The target is an HTH ArsR-type domain-containing protein from bacteria: MGNVCQVAIVHKEKVASVKNNLKDKDLSTLLILGKCFSDSSRIKIFYTLETYKEMCVCDLAAILNASIATTSHHLRFLKKNEIAKSRQDGKVVYYSLANEEILSAVQDFLKLSENISMKI

The starting design is a 71-residue minibinder: PTDLGLSDAQYSDLFYGFLAYLDQNDDDDDDPGDEVLEKLARGQAAEVAPYYGEENFELLVQWFLEVLASA

Folding the sequences together gives this model.
Amino acid sequence: MGNVCQVAIVHKEKVASVKNNLKDKDLSTLLILGKCFSDSSRIKIFYTLETYKEMCVCDLAAILNASIATTSHHLRFLKKNEIAKSRQDGKVVYYSLANEEILSAVQDFLKLSENISMKI
Amino acid sequence: PTDLGLSDAQYSDLFYGFLAYLDQNDDDDDDPGDEVLEKLARGQAAEVAPYYGEENFELLVQWFLEVLASA
């Protein structure tokens, strides 16, 4: 009499291979990218920059109905994480999406919401 | 609003200079609180006070805080 302790079926070689591959993944960068897309003000910035290419912080603050402090913080956060870039033209600083790969990702993200919209 | 007794051209220089200063400064990842905003305003005031009068340092800080609060 006795309970036979069954070893759970674990594909040990596959599990070890995946664990080893995961050790090299940069999850912190992916989490930061997720954070960039998970804010309503930053989504409005993405809509704006997708359409108009470049915007100054004053115009973005007006679009967001937000303070310069809040708007500048969002833009610096996006710039720090290489989602946005800036250039200075005279005294005015203009912000845009960092490159074509980022623009494509933003377009796909925005379109995805249209494909899976559910109203409750 | 804080009166610094400046010309329109000088106020424009301060305003856009501050926006450029904000662009170049690193923030914490969290939303900025009053302490972060005060640090930014004081940092810019320290850089410009030699040109606008060291005695105006606290007025400059207040003026930059008003810029940060504007929409």
């Amino acid at each position: 009499m006795g309970n036979v302790c069954q070893v759970a079926i674990v594909h040990k070689e596959k599990v070890a291979s995946v664990k080893n591959n995961l050790k090299d993944k940069d999850l912190s960068t992916l989490l930061i990218l997720g954070k960039c897309f998970s804010d309503s003000s930053r989504i409005k910035i993405f809509y704006t920059l997708e359409t108009y290419k470049e915007m100054c912080v004053c115009d973005l603050a007006a679009i967001l109905n937000a303070s310069i402090a809040t708007t500048s913080h969002h833009l610096r956060f996006l710039k720090k994480n290489e989602i946005a870039k800036s250039r200075q033209d005279g005294k005015v600083v203009y912000y845009s999406l960092a490159n074509e790969e980022i623009l494509s990702a933003v377009q796909d993200f925005l379109k995805l919401s249209e494909n899976i919209s559910m109203k409750i | 609003p804080t009166d610094l007794g400046l010309s329109d051209a000088q106020y424009s220089d301060l305003f856009y200079g501050f926006l450029a200063y904000l662009d170049q400064n690193d923030d914490d990842d969290d939303d900025p609180g009053d302490e972060v905003l005060e640090k930014l305003a004081r940092g810019q005031a320290a850089e410009v006070a030699p040109y606008y009068g060291e005695e105006n340092f606290e007025l400059l800080v207040q003026w930059f805080l008003e810029v940060l609060a504007s929409a």

The site spans helices and strands of the target. It offers basic side chains (Arg42, Arg76, Lys79, Lys80, Lys91), rings (His73, Phe77, Tyr95) and aliphatic patches (Ile68, Ala69, Val92, Val93). The binder meets it with helix 1, the acidic loop that follows, part of helix 2 and the end of helix 3. All structures here are predicted, and every verdict on binding is computed from them rather than measured.

Put simply, Asp26Pro leaves predicted binding about where it was. The binder's loop Asp26 has no stable partner, and proline only grazes target Arg76, so little is lost or gained. Asp26 stays.

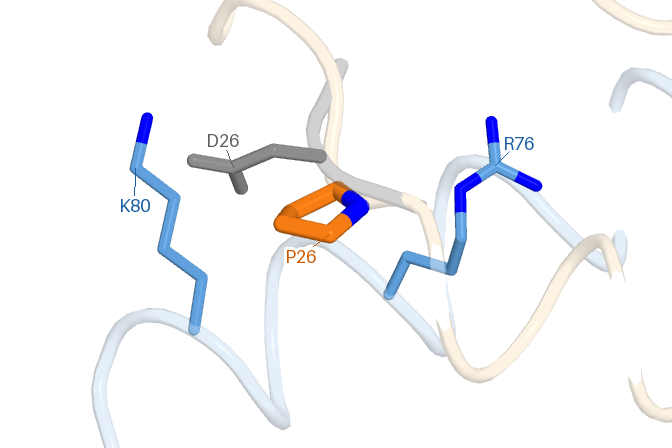
Asp26Pro near target Arg76 and Lys80, with the old side chain gray, the new one orange and target residues blue. Here and below, any dashes link polar atoms that lie close in one sampled model; a bond that most other predictions lack is treated as absent in the text.

With Asp26Glu, modelled binding holds steady. The longer acid finds no lasting partner either, and binder Asp23 stops packing against target Lys79 at no evident cost. The starting design is still the best design so far.

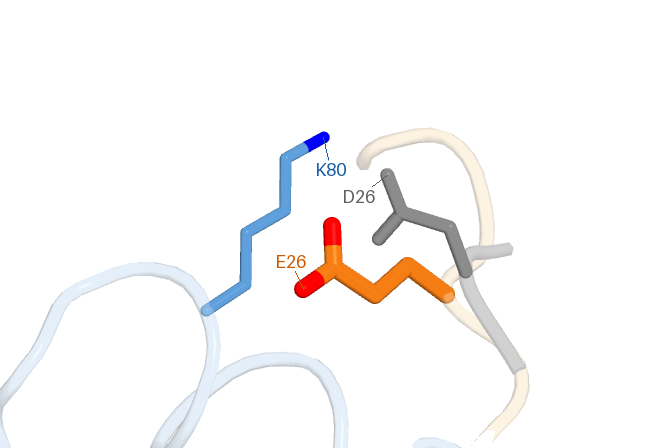
Asp26Glu beside target Lys80.

Following Asp23Ala/Asp27Ala, the target is expected to be bound far worse. In helix 1, Asp23 forms a salt bridge with target Lys79, hydrogen-bonds to Ser86 and Tyr95, and rests against Val93. In the loop, Asp27 hydrogen-bonds to target His73 and pairs with Arg76. With both carboxylates gone, the binder cannot be placed reliably, and the pair is dropped.

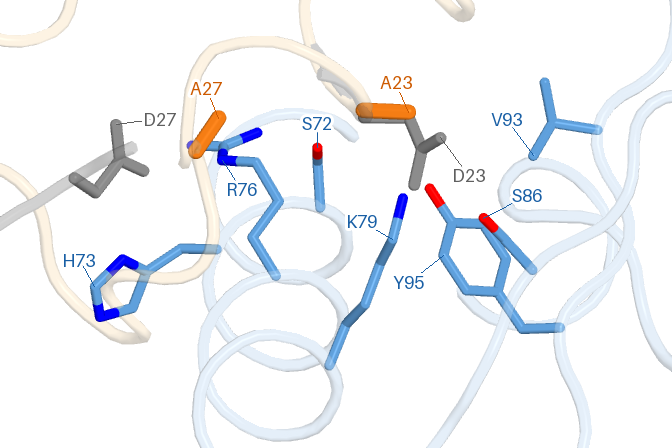
Asp23Ala/Asp27Ala laid onto the earlier pose, with target His73, Arg76, Lys79, Ser86 and Tyr95.

Asp27Ala alone is predicted to make the binder stick more tightly. Alanine trades the polar contacts for packing against target His73, Arg76 and Phe77. Its neighbours engage too: binder Asp28 gains a backbone hydrogen bond to target His73 and a salt bridge with Lys80, while binder Asp29 pairs with target Arg42. A methyl group probably lets the loop seat better. Ala27 is carried forward, and the result points to Asp23Ala as the harmful half of the previous pair.

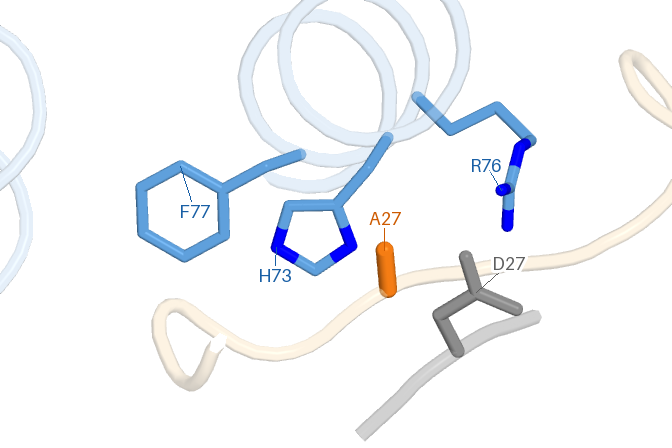
Asp27Ala with target His73, Arg76 and Phe77.

With Asp29Met, computed binding weakens sharply. The loop's Asp29 pairs with target Arg42 and leans on Phe77. Methionine might suit the ring but cannot replace the charge, and no convincing complex emerges.

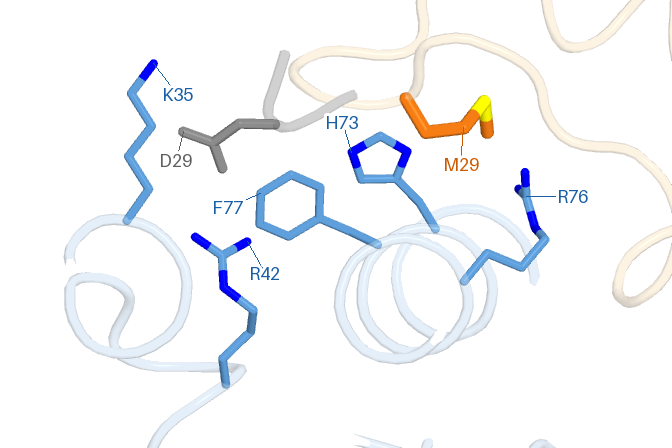
Asp29Met laid onto the earlier pose, near target Lys35, Arg42 and Phe77.

Following Asp29Gly, predicted binding is worse than for the best design so far. Glycine only brushes target Lys35, Arg42, His73 and Phe77, and binder Asp28 loses its salt bridge with target Lys80. Both replacements suggest that the acid helps hold the loop down, so Asp29 stays.

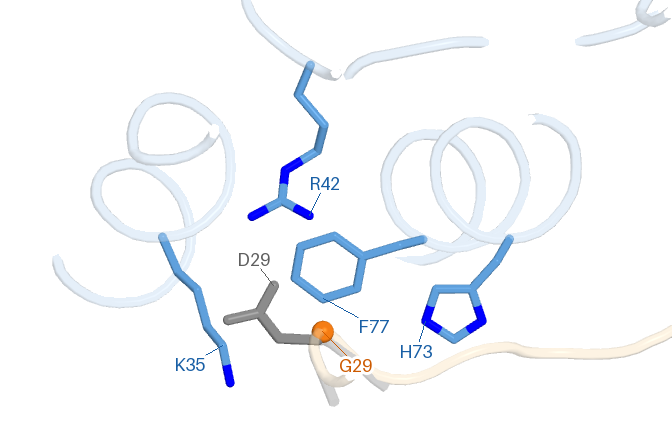
Asp29Gly with target Lys35, Arg42, His73 and Phe77.

Ala27Lys/Leu68Trp makes the binder stick far less tightly in the prediction, with no dependable placement. Ala27 sits against target His73, Arg76 and Phe77, where lysine would add length and a positive charge. In helix 3, Leu68 packs against target Ala69 and shares a backbone hydrogen bond with it, a close approach that tryptophan might crowd. Either could be responsible, and neither is kept.

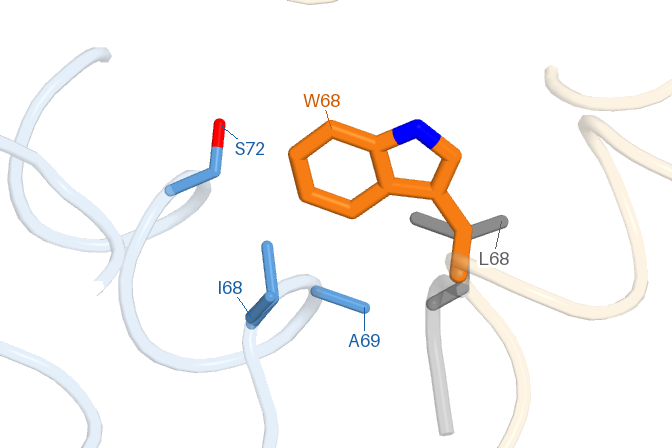
Leu68Trp near target Ile68, Ala69 and Ser72.

With Leu22Tyr/Ala71Met, modelled binding falls steeply. Leu22 in helix 1 makes a backbone hydrogen bond to target Arg76, while the binder's terminal Ala71 hardly reaches target Ala66 and Ser67. Both mutations add bulk, but without a trustworthy complex the loss cannot be pinned on either. Both are discarded.

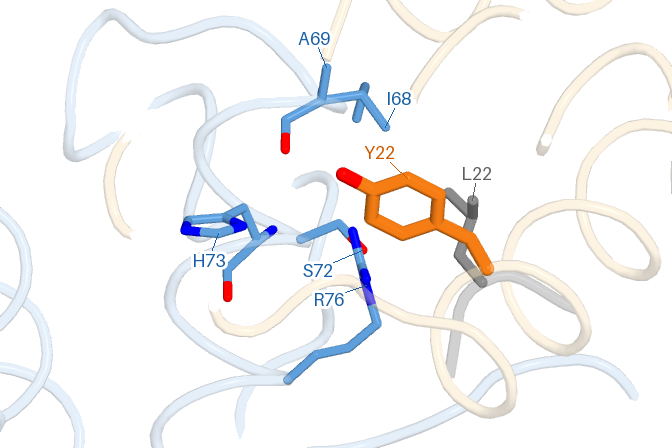
Leu22Tyr laid onto the earlier pose, with target Ile68, Ala69, Ser72, His73 and Arg76.

Following Ala27Val, the target is expected to be held far more weakly. Valine still meets target His73 and Arg76 but misses Phe77. Binder Asp23 and Asp28 lose their backbone hydrogen bonds to target Lys79 and His73, respectively, and binder Asp26 comes away from target Lys80. Branching so near the backbone plausibly unseats the loop, so Ala27 stays.

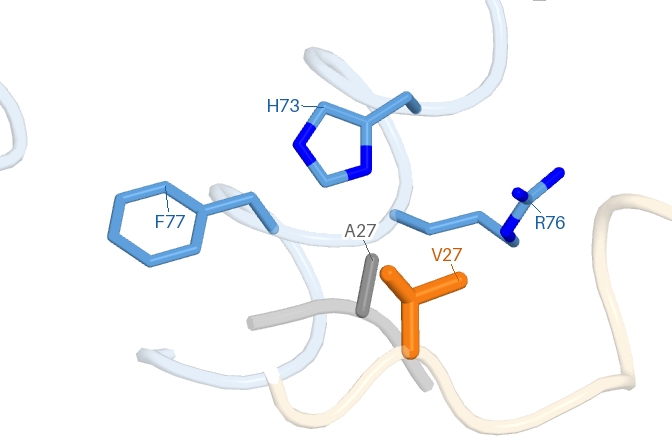
Ala27Val against target His73, Arg76 and Phe77.

Put simply, Asn25Gln tightens predicted binding. Either amide only skims target Arg76, so the effect looks indirect. Binder Asp26 gains a backbone hydrogen bond to target Arg76 and a salt bridge with Lys80, which binder Asp28 gives up. Binder Ala27 exchanges its packing against target Phe77 for a backbone hydrogen bond to Lys80. Gln25 is carried forward.

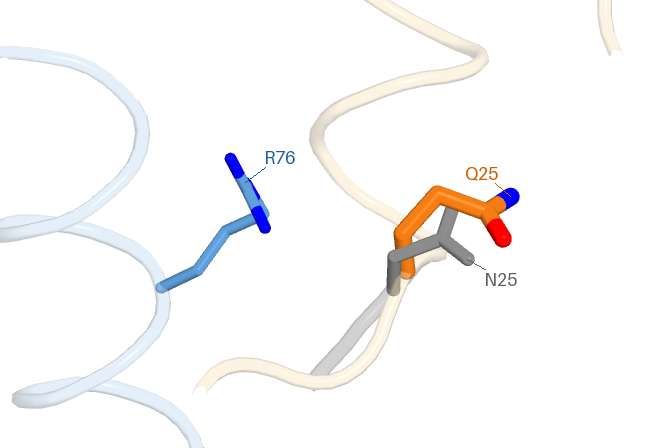
Asn25Gln beside target Arg76.

With Asp23Glu, computed binding weakens greatly, and the binder has no clear docking position. The charge is unchanged, so the contacts with target Lys79, Ser86, Val93 and Tyr95 probably depend on aspartate's shorter reach. Asp23 stays.

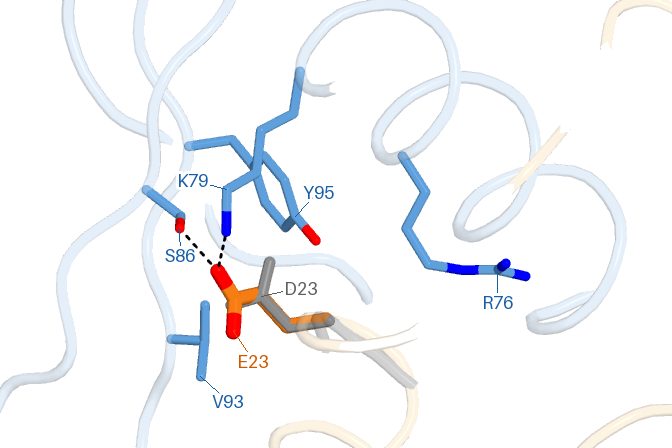
Asp23Glu among target Arg76, Lys79, Ser86, Val93 and Tyr95.

Following Leu19Ile/Leu68Met, the target is predicted to be bound less well. Ile19 in helix 1 packs against target Val57 as leucine does. Met68 keeps the contacts with target Ala69 and even adds a backbone hydrogen bond to target Ile68. The contacts don't explain the decline, and both leucines remain.

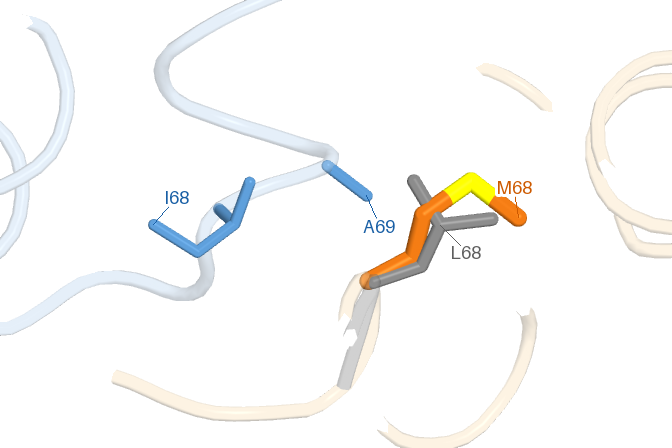
Leu68Met with target Ile68 and Ala69.

Asp30Thr/Leu37Asn gives the binder a tighter modelled grip. Thr30 preserves the loop's backbone hydrogen bond to target His73, while Asn37 in helix 2 largely gives up leucine's packing against target Ala69. Binder Pro32 now packs there, binder Ala27 regains target Phe77, and binder Leu68 adds a backbone hydrogen bond to target Ile68. The interface seems to resettle, though neither mutation can be credited alone. Both are carried forward.

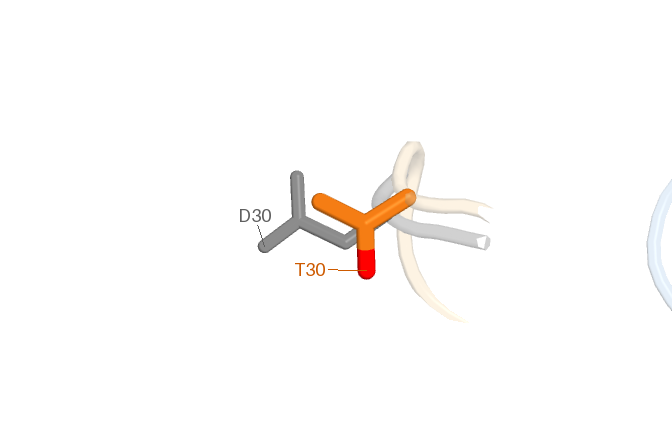
Asp30Thr, with no target residue close enough to be drawn.

With Ala69Asp, predicted binding is essentially unchanged. This binder position in helix 3 makes only glancing contact with target Ser67 either way, so the new charge apparently has little to act on. Alanine stays.

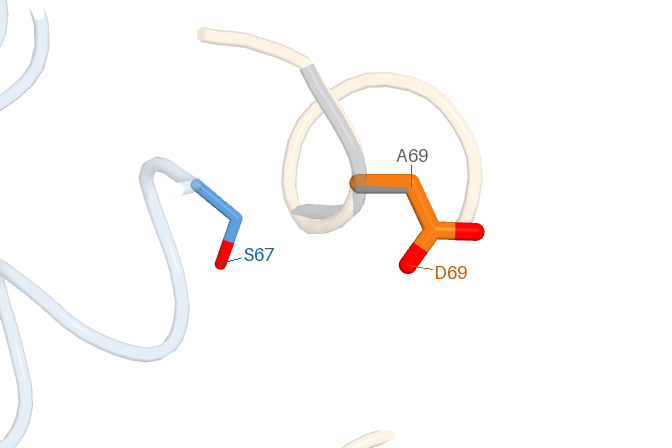
Binder Ala69Asp beside target Ser67.

Following Ala20Trp/Asp28Ile, expected binding is far worse, and the complex is too uncertain to read. Ala20 in helix 1 just reaches target Gln88 and Val93, where an indole may not fit. The loop's Asp28 makes a backbone hydrogen bond to target His73, which a branched hydrophobic residue could disturb. The effects can't be separated, and neither mutation is kept.

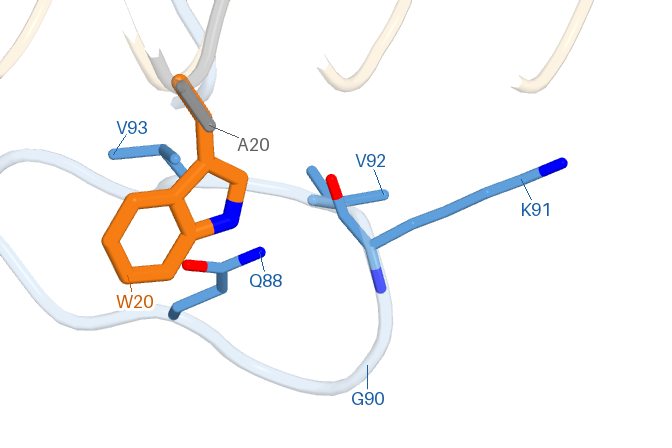
Ala20Trp laid onto the earlier pose, near target Gln88, Lys91, Val92 and Val93.

Put simply, Asp23Leu is predicted to make the binder stick far less tightly, with no reliable arrangement on the target. Leucine roughly shares aspartate's shape but cannot pair with target Lys79 or hydrogen-bond to Ser86 and Tyr95. Shape alone seems insufficient, so Asp23 stays.

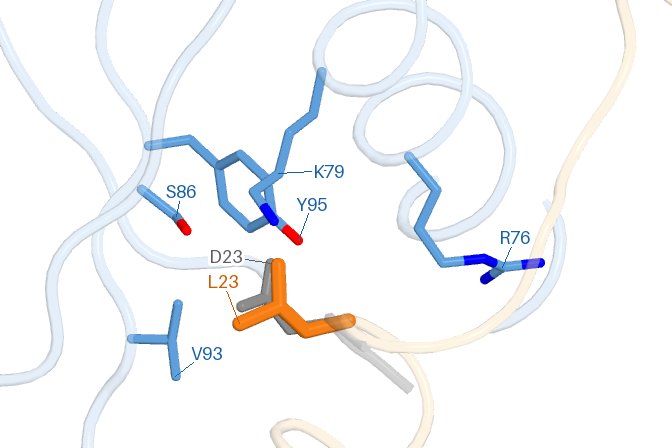
Asp23Leu among target Arg76, Lys79, Ser86, Val93 and Tyr95.

With Leu68Arg, modelled binding drops sharply, and no credible complex forms. Binder Leu68 packs against target Ala69 and bonds backbone to backbone with target Ile68 and Ala69. A long, charged side chain probably suits this nonpolar patch poorly, and leucine is retained.

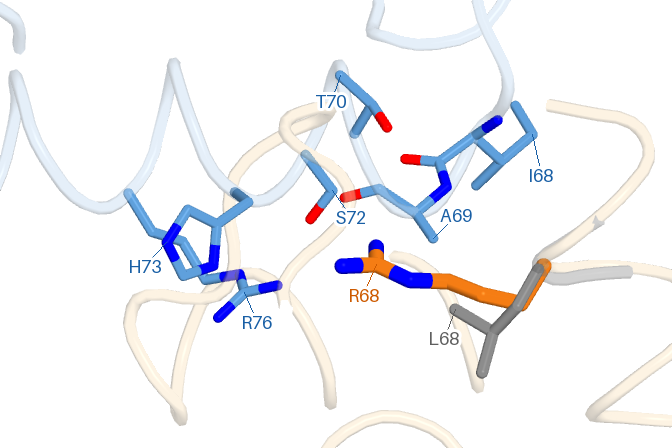
Leu68Arg laid onto the earlier pose, with target Ile68, Ala69, Ser72, His73 and Arg76.

Following Gly33Met, the target is predicted to be bound better than by the best design so far. Gly33 in helix 2 has no persistent contact, whereas methionine packs against target His73, and its flexible side chain likely suits that ring. Binder Asp31 also gains packing and a hydrogen bond there. Binder Ala27 and Thr30 lose their backbone hydrogen bonds to target Lys80 and His73, respectively, and binder Pro32 leaves target Ala69. Met33 is kept.

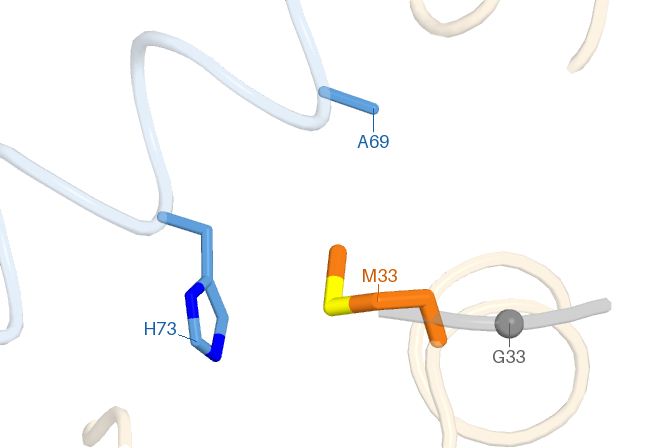
Gly33Met with target Ala69 and His73.

The best design overall carries Asn25Gln/Asp27Ala/Asp30Thr/Gly33Met/Leu37Asn, with a confidently modelled interface and far better predicted binding than the start: PTDLGLSDAQYSDLFYGFLAYLDQQDADDTDPMDEVNEKLARGQAAEVAPYYGEENFELLVQWFLEVLASA

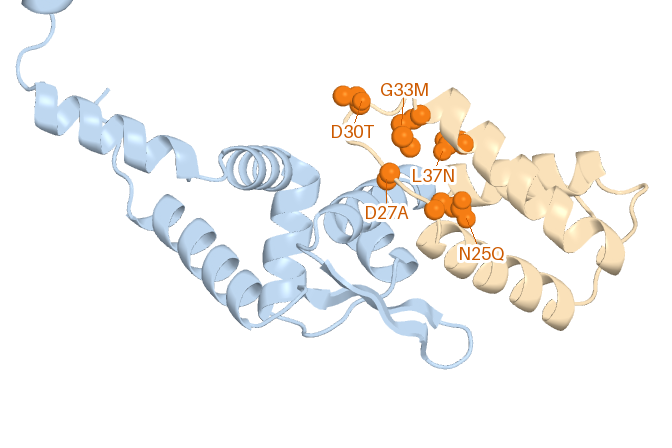
The whole final complex, with the target pale blue, the binder pale orange and side chains that differ from the start as orange spheres.

For this target, the predictions favor a precise polar anchor and a closely seated acidic loop. Binder position 23 needs aspartate to meet target Lys79, Ser86 and Tyr95, and position 29 does best with aspartate facing target Arg42. Position 27 prefers a small alanine against target His73, Arg76 and Phe77, while methionine at 33 adds cover on His73. Leucine is favored at 68, where the binder's backbone, along with that of its Ser70, bonds to the target's Ile68–Ala69 stretch. Gln25 and the Thr30/Asn37 pair appear to help indirectly. Binder Asp13, Phe15 and Tyr16 extend the interface over target Cys58, Lys91 and Val92 but are untested.

The predictions argue against lengthening or neutralizing Asp23, removing the acid at 29, branching at 27 and placing arginine at 68. Bulky aromatics at 20, 22 and 68 are suspect too, though they appear only alongside other mutations. Binder positions 26 and 69 tolerate the substitutions tried, with no predicted gain.